A valine on one of the target's β-strands offers the starting binder both a backbone to pair with and a hydrophobic side chain to rest against. The target is an AbrB/MazE/SpoVT family DNA-binding domain-containing protein from a Candidatus Lokiarchaeota archaeon, possibly just one domain of it, and the binder is a 119-residue nanobody. Every structure and every change in binding here comes from computation, not experiment.

Target sequence: MKDIVFLSVDSSGVLGFSIKQNVLDTLQLKWKELIEIEIFKEYKGQASFVLLRKIRKFGSSFGVSIPKKLVKELNFKKDESLQVDLRKPS

Starting nanobody: QVQLQESGGGLVQAGGSLRLSCAASGTTISNYDMGWYRQAPGKQREWVAGITSGGSTNYADFVKGRFTISRDNAKNTVFLQMNSLKPEDTAVYYCNRNLGDEAVYLLPWGKGTQVTVSS

Structure prediction before any mutation:
């Protein structure tokens, strides 16, 4: 499922984004399961890269964190928007 | 275009050994951290081993010193030496370019190589 997500920081200071419940329902994914997220941002000469992350509690909803190394390397910031493709891992 | 071709899989008895190879084309792997992953039927893909561009290695807990990842940048190739194989190691094995984190990878995947360990 293609979407635009907005980066936010949870109460523990972790940068990530929430995933809407209707997206999780459509993908047949739930808390503690893995989700595949293609992020359309240039990295190492490629137009996109893929995160494989466990769905966690994120604020009052469910979401994923972005690895801290990637946050630093790509300079991800709060309130930044990302074009993504959200998929159930095959 | 980038292609990854895994090879060296096969049928082996428990306790046996296999050496997997991953040949890359359309990219220079010396610029990347590389990883091996595996997927058993009906299960999600899991990370097995990683090697940084600088040569440092790390392994999933279930490896327990049985597997060794290595790279030959001049041949644009990554290897996985698998010793003391168990039936639980039966899976399709894939290599991939990653960000030095088991949870981040670049497309595409190769077709993988089947490893089957009989009891």
């Amino acid at each position: 499922m293609k979407d635009i997500v907005f980066l936010s920081v949870d109460s523990s200071g972790v940068l990530g984004f929430s995933i809407k419940q209707n997206v999780l329902d459509t993908l047949q994914l739930k808390w503690k399961e893995l989700i595949e997220i293609e992020i359309f941002k240039e990295y190492k000469g490629q137009a996109s890269f893929v995160l494989l992350r466990k769905i966690r509690k994120f604020g009052s909803s469910f979401g994923v964190s972005i690895p801290k190394k990637l946050v630093k390397e790509l300079n991800f910031k709060k309130d930044e928007s990302l074009q993504v493709d959200l998929r159930k891992p095959s | 275009q980038v292609q990854l071709q895994e090879s060296g899989g096969g049928l082996v008895q428990a306790g046996g050994s296999l050496r997997l190879s991953c040949a890359a084309s359309g990219t220079t792997i010396s610029n990347y951290d590389m990883g091996w992953y595996r997927q058993a039927p009906g299960k999600q893909r899991e990370w097995v081993a990683g090697i940084t561009s600088g040569g440092s290695t790390n392994y999933a807990d279930f490896v327990k010193g049985r597997f060794t990842i290595s790279r030959d940048n001049a041949k644009n190739t990554v290897f996985l030496q698998m010793n003391s194989l168990k039936p639980e190691d039966t899976a399709v094995y894939y290599c991939n370019r990653n960000l030095g984190d088991e949870a981040v990878y670049l497309l595409p995947w190769g077709k993988g190589t089947q490893v089957t360990v009989s009891s």

Numbering runs sequentially along each chain, not by an antibody scheme. The valine is target V50, in a stretch of strand from F49 to L52, near the target's acidic E36 and E38 and a loop bearing Y43, K44 and Q46. The nanobody approaches mainly through CDR3. Each mutant is built on the current lead, initially the starting design, and compared with it.

## Mutant 1

Does binding survive Y105→I intact?

Prediction: No, it weakens. Binder Y105, in CDR3, hydrogen-bonds to target E36, packs against V50 and pairs with the V50 backbone. The isoleucine mutant has no reliable modelled pose. A short, branched side chain probably cannot replace the reach and flat surface of an aromatic ring, so tyrosine stays.

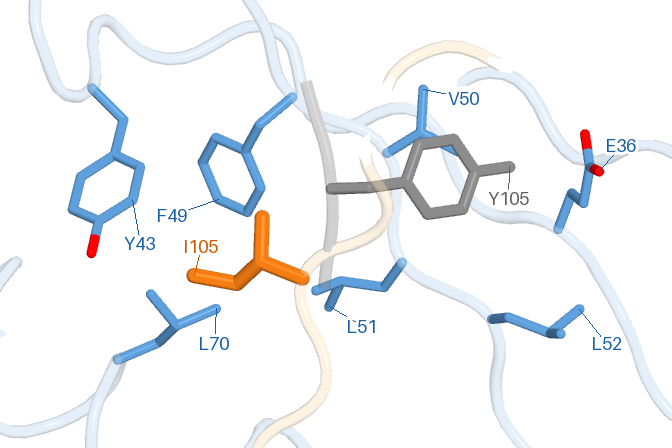
Y105→I near target E36, V50 and L52, with the old side chain gray, the new one orange and target residues blue. The close-ups each come from a single predicted structure, whose polar contacts are dashed; the text counts only contacts that most of the models share.

## Mutant 2

Does D101→T undermine what the current lead already does well against the target?

Prediction: Yes, it undermines binding. Binder D101, in CDR3, rests against target P67. Threonine removes the negative charge and adds a branch beside the backbone, but the model cannot place this mutant with confidence, leaving the cause open. Aspartate is retained.

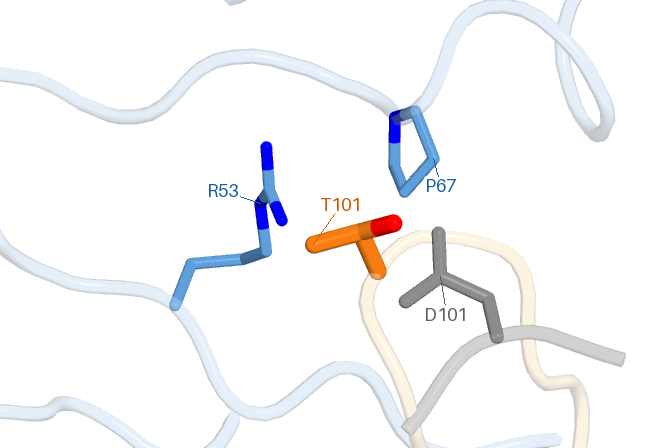
D101→T overlaid on the earlier design's pose, near target R53 and P67.

## Mutant 3

Should Y32→E go into the affinity-maturation round?

Prediction: No; it seems to weaken binding. Binder Y32, in CDR1, lies against target K44 and hydrogen-bonds to its backbone. Glutamate could in principle pair with the lysine's charge, yet no dependable pose emerges. The ring's reach and packing may matter more than an opposite charge.

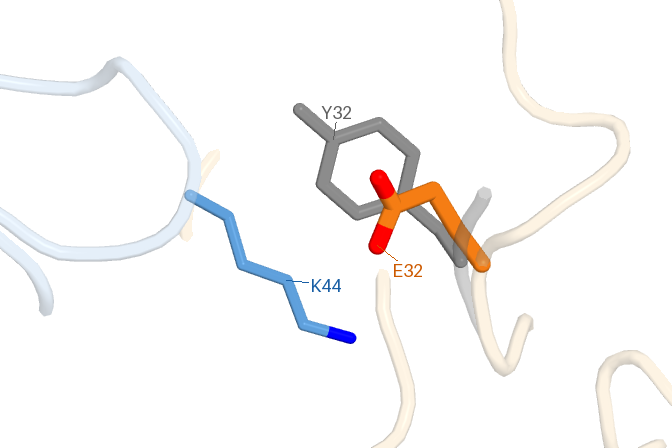
Y32→E overlaid on the earlier design's pose, beside target K44.

## Mutant 4

What's D101→F likely to do to binding?

Prediction: Likely diminish it. Aromatic rings often stack well on proline, but replacing the aspartate that touches target P67 leaves the pose uncertain. Since threonine and phenylalanine both fall short, aspartate's charge or its effect on loop shape may be useful. It stays.

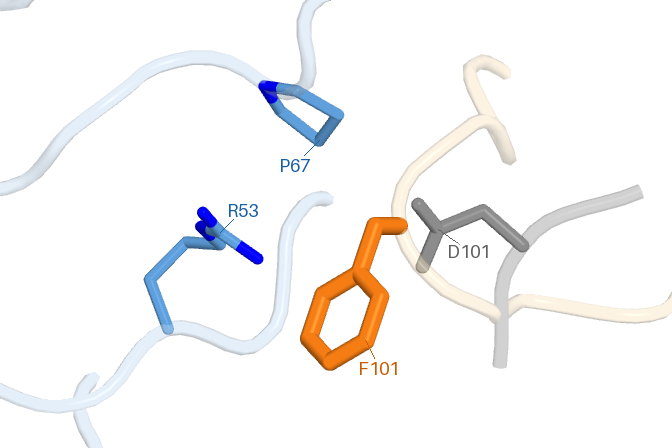
D101→F overlaid on the earlier design's pose, near target R53 and P67.

## Mutant 5

Does binding survive V104→M intact?

Prediction: No, it declines. Binder V104, in CDR3, only grazes target F49, V50, L51 and P67. A longer side chain might fill that hydrophobic space, but the methionine mutant has no trustworthy pose, so the contacts cannot explain the loss. Valine remains.

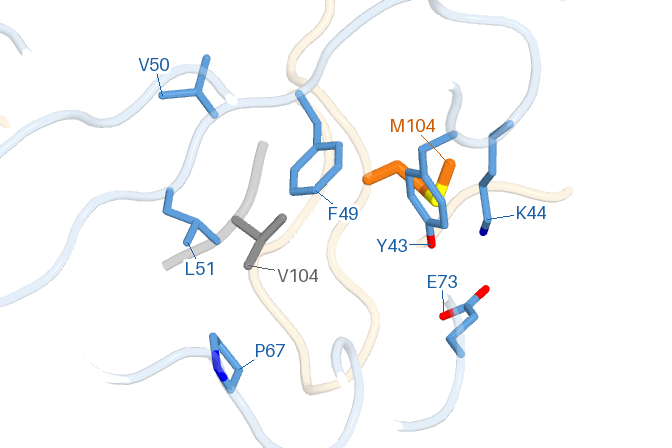
V104→M overlaid on the earlier design's pose, near target F49, V50, L51 and P67.

## Mutant 6

Does A103→N undermine the current lead's hold on the target?

Prediction: No, it builds on it. Alanine and asparagine at this CDR3 position both pair backbone to backbone with target L52. Elsewhere, binder R45 in the framework gains a hydrogen bond to target S90, while binder D101 leaves target P67. The unchanged local contact does not explain the gain, which may reflect a small shift in how the nanobody sits. This mutant becomes the current lead.

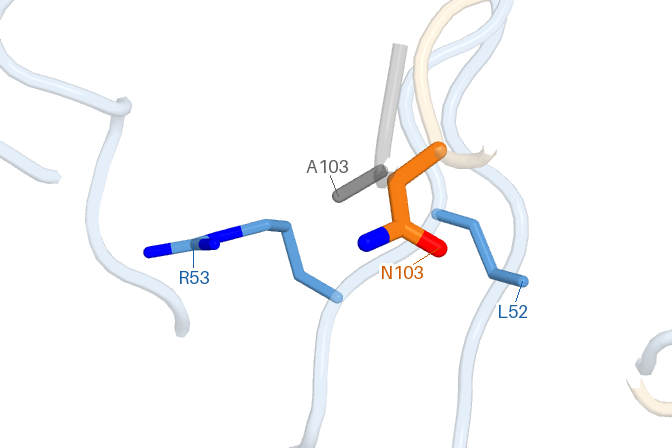
A103→N beside target L52 and R53.

## Mutant 7

Should Y32→N go into the affinity-maturation round?

Prediction: No; it seems to undermine binding severely. In the current lead, binder Y32 hydrogen-bonds to target Q46. Asparagine can also form hydrogen bonds, but it is much shorter, and the mutant cannot be placed reliably. As with glutamate, polarity alone appears a poor replacement for tyrosine.

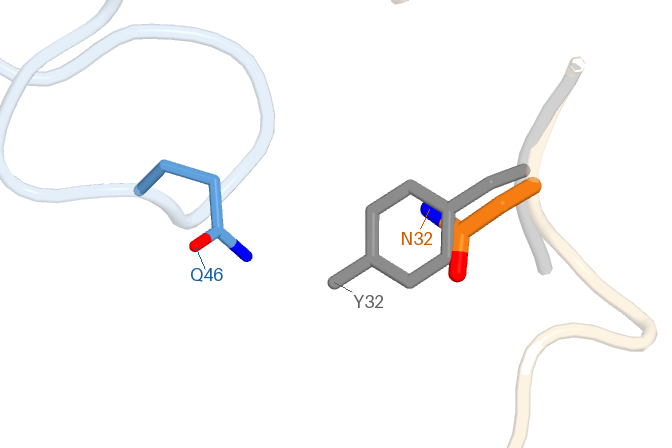
Y32→N overlaid on the earlier design's pose, near target Q46.

## Mutant 8

What's Y105→W likely to do to binding?

Prediction: Likely enhance it. Tryptophan gives up tyrosine's hydrogen bond to target E36, but keeps the packing on E36 and V50 and the backbone pairing with V50, and it extends to L52. Binder Y32 also regains its bond to the target K44 backbone. Broad aromatic coverage of the strand seems worth more than the hydroxyl, which fits the loss with isoleucine. W105 joins the current lead.

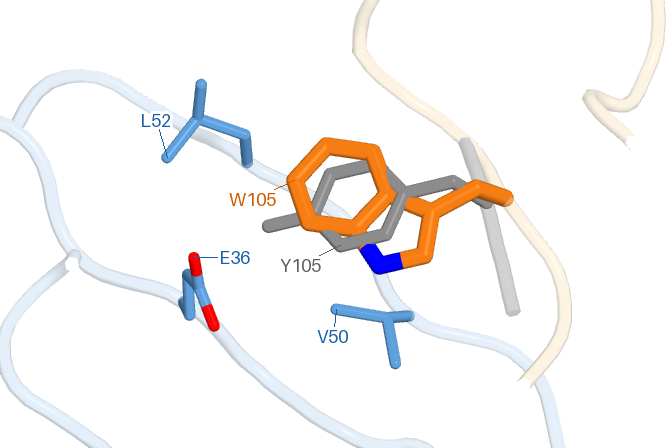
Y105→W against target E36, V50 and L52.

## Mutant 9

Does binding survive S53→T, L106→F and L107→R together?

Prediction: Yes, and it improves. Binder position 53, in CDR2, has no steady target contact before or after. In CDR3, F106 packs on target Q46 and F49 as leucine did. R107 keeps leucine's contact with target V50 and adds a salt bridge to E38, although it lies near the like charge of target R87. Binder N31 and R97 also gain hydrogen bonds to target K44 and Q46, respectively.

Arginine plausibly suits this spot because its long stem can cover the valine while its tip reaches the acid. No single substitution can be credited from this mutant, and all three are carried forward.

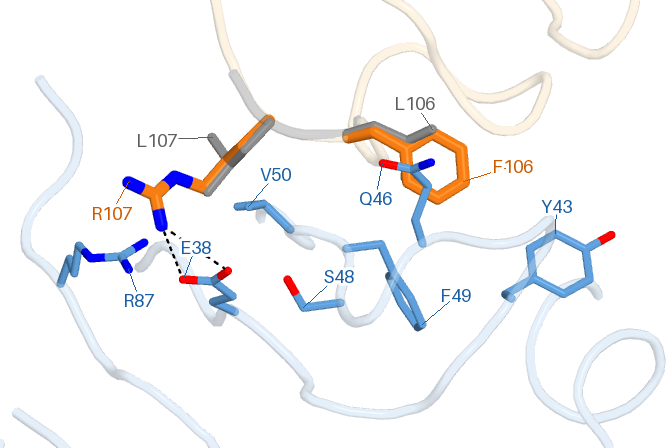
L106→F and L107→R near target E38, Q46, F49, V50 and R87.

## Mutant 10

Does R107→I undermine what the current lead does well?

Prediction: Yes, it sharply undermines binding. Isoleucine removes the like charge near target R87 and could still cover V50, but it cannot form a salt bridge with E38. No convincing pose is found. The salt bridge probably outweighs the nearby repulsion, and R107 stays.

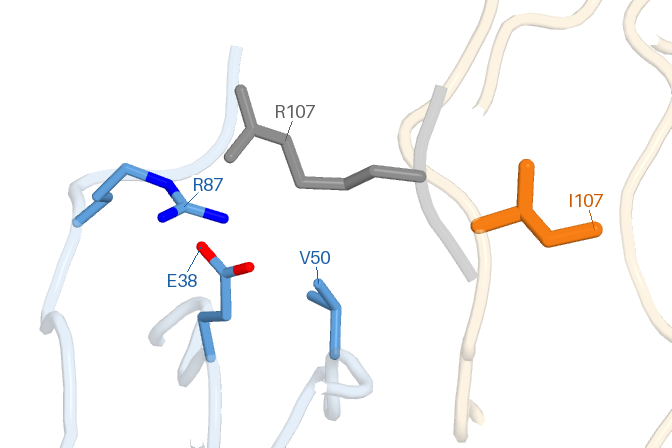
R107→I near target E38, V50 and R87.

## Mutant 11

Should N103→S go into the affinity-maturation round?

Prediction: No; it seems to reduce binding. Binder N103 now packs on target L52 as well as pairing with its backbone, and serine does the same. The contacts therefore do not explain the difference, although asparagine has outperformed both smaller residues, alanine and serine. It is kept.

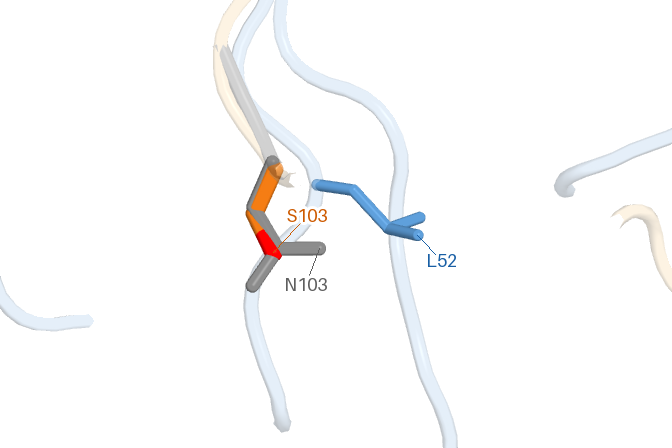
N103→S beside target L52.

## Mutant 12

What are Y32→E, N103→L and V104→L together likely to do to binding?

Prediction: Likely diminish it greatly. Binder E32 forms a salt bridge with target K44 but loses tyrosine's packing and hydrogen bonds at K44 and Q46. L103 preserves the contacts with target L52, and L104 adds target L51 to valine's F49 and L70. Binder R97 switches from target Q46 to the K44 backbone, while binder N31 and L99 release target K44 and F49, respectively.

Y32→E is a suspect because it also scored poorly alone, but the leucines may contribute. None of the three is adopted.

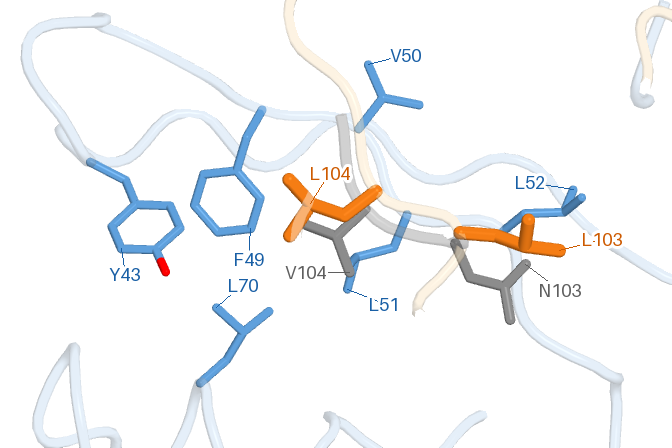
V104→L and N103→L near target F49, L51, L52 and L70.

## Mutant 13

Does binding survive W105→Y intact?

Prediction: No, it weakens. Tyrosine restores the hydrogen bond to target E36 and keeps the V50 contacts, but loses the packing on E36 and L52. Binder L99 picks up target K44, evidently without making up the difference. The reversal supports the inference that the larger ring suits this surface, so W105 stays.

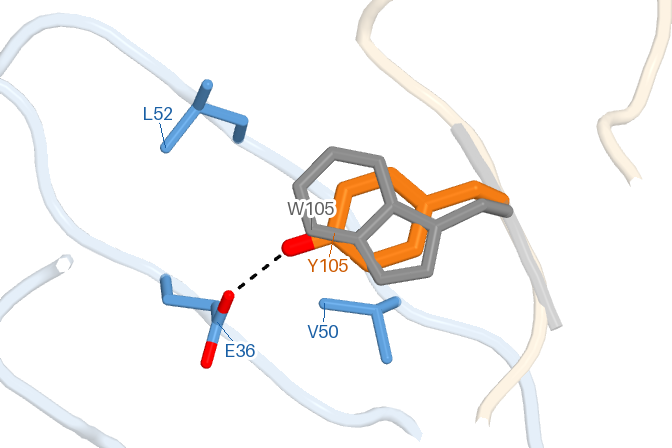
W105→Y against target E36, V50 and L52.

## Mutant 14

Does F106→Y undermine the current lead's hold on the target?

Prediction: Yes, it loosens it. Both rings pack on target Q46 and F49, and the added hydroxyl gains no hydrogen bond to the target. Binder N31 loses its bond to target K44, and binder Y32 stops packing there. An unpartnered polar group may be costly here, though the contacts do not settle the cause. F106 remains.

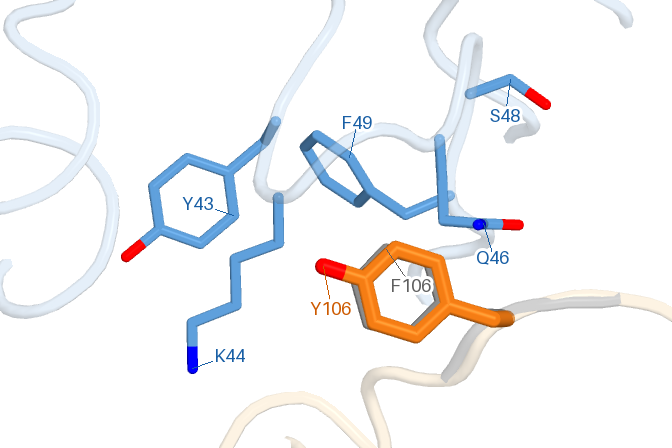
F106→Y near target Y43, K44, Q46 and F49.

## Mutant 15

Should Y32→D, L99→S and V104→L go into the affinity-maturation round?

Prediction: No; together they seem to undermine binding. Binder D32 loses tyrosine's contacts with target K44 and Q46, and S99, in CDR3, loses leucine's packing on target Y43 and F49. L104 adds target Y43 and L51 to valine's contacts. At target K44, binder F106 gains packing and binder N31 loses its bond. Shortening two contacting side chains probably costs more than the extra packing returns, but their effects cannot be separated.

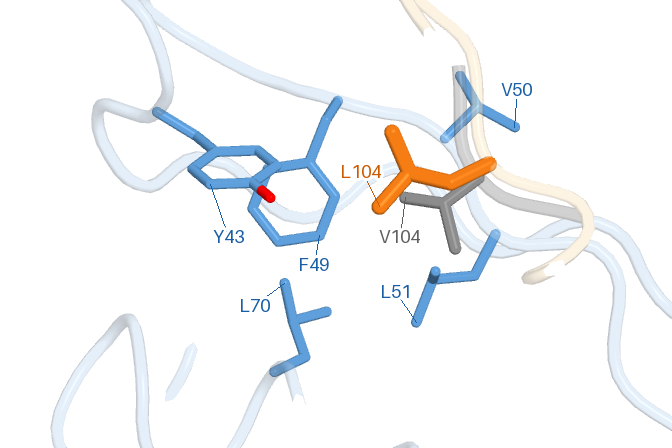
V104→L near target Y43, F49, L51 and L70.

## Mutant 16

What's R107→W likely to do to binding?

Prediction: Likely diminish it greatly. Tryptophan offers ample surface for target V50 but no positive charge for E38, and the mutant's pose is unreliable. Together with the isoleucine result, this suggests that hydrophobic bulk cannot replace the salt bridge. Arginine is retained.

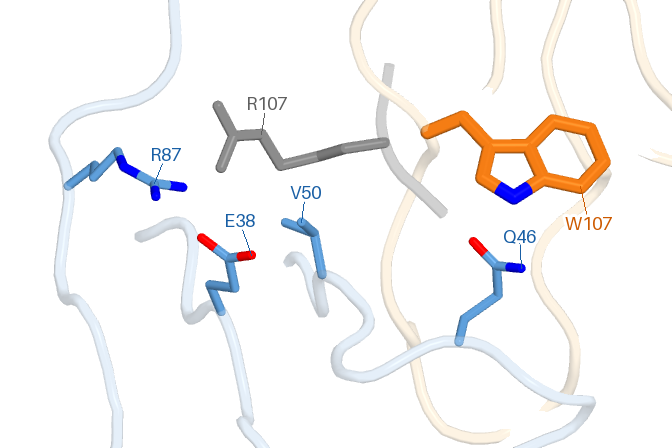
R107→W overlaid on the earlier design's pose, near target E38, V50 and R87.

## Mutant 17

Does binding survive N98→D intact?

Prediction: Yes, and it improves. Neither residue at this CDR3 position touches the target steadily. Binder L99 and F106 gain packing on target K44, while binder N31 loses its bond to K44, Y32 its packing there, and L99 its contact with target F49. The new charge may influence the loop's shape, but these mixed changes give no clear explanation. D98 enters the current lead.

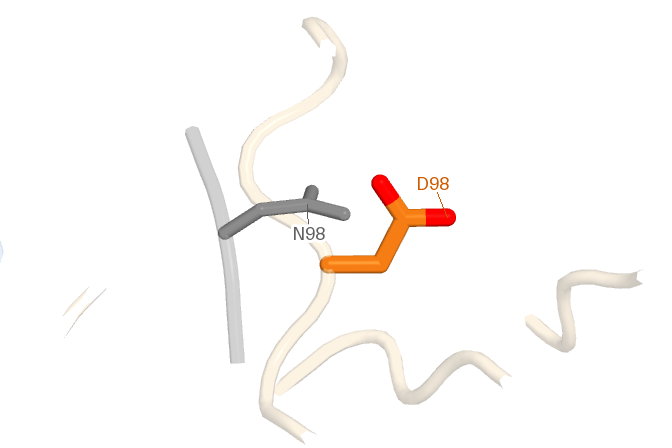
N98→D, with no target residue close enough to be drawn.

## Mutant 18

Do L99→F, V104→I and R107→Y together undermine what the current lead does well?

Prediction: Yes, binding falls steeply. Binder F99 keeps the packing on target Y43 and K44 and adds a hydrogen bond from its backbone to target K69. I104 touches target L51 as well as L70. Y107 packs on target E38 and V50 and hydrogen-bonds to R87, but the salt bridge disappears, as does the bond from binder R97 to target Q46. Losing arginine is a plausible cause given the other substitutions at 107, though it is not isolated here. The current lead stands.

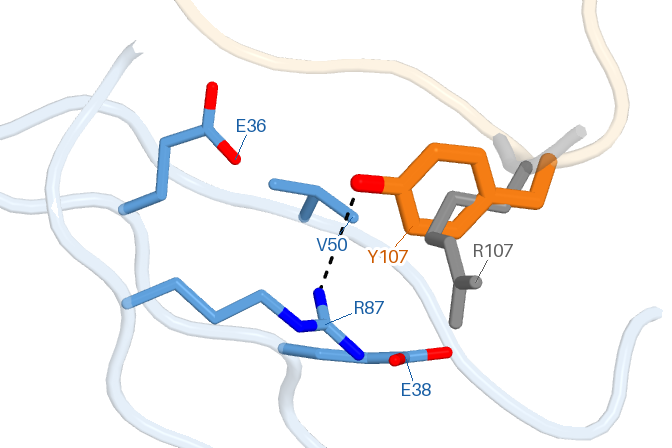
R107→Y near target E36, E38, V50 and R87.

## The overall best design

Mutant 17 is the best design, carrying S53→T, N98→D, A103→N, Y105→W, L106→F and L107→R. It is predicted to bind far better than the starting nanobody, and its interface is modelled with confidence.

Final sequence: QVQLQESGGGLVQAGGSLRLSCAASGTTISNYDMGWYRQAPGKQREWVAGITTGGSTNYADFVKGRFTISRDNAKNTVFLQMNSLKPEDTAVYYCNRDLGDENVWFRPWGKGTQVTVSS

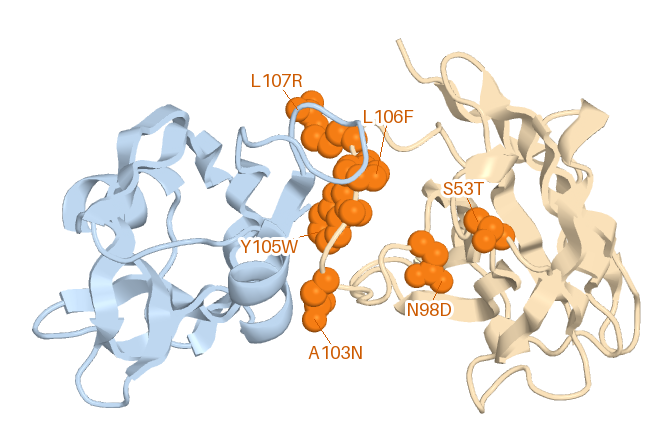
The whole final complex, with the target pale blue, the binder pale orange and the side chains that differ from the start shown as orange spheres.

## What this target wants

The predictions favor a CDR3 that pairs with the target's strand, binder 103 to target L52 and binder 105 to target V50. They prefer asparagine at 103 and a broad aromatic, best tryptophan, at 105 to cover target E36, V50 and L52. At 107 they favor arginine, which lies over target V50 and pairs with E38 despite the nearby R87.

Around the target's loop, the favored arrangement has binder F106 against target Y43, K44, Q46 and F49, and binder L99 against Y43 and K44. Binder Y32 hydrogen-bonds to the target K44 backbone, and binder R97 to target Q46. Binder V104 suffices against target L70, and aspartate is preferred at binder 98 and 101, for reasons the contacts leave unclear.

The predictions argue against replacing R107 with an uncharged residue, shrinking the ring at 105, adding a hydroxyl at 106, or trading Y32 for a smaller polar or acidic side chain. No mutant with a different residue at 104 improves predicted binding, even where it adds hydrophobic contacts.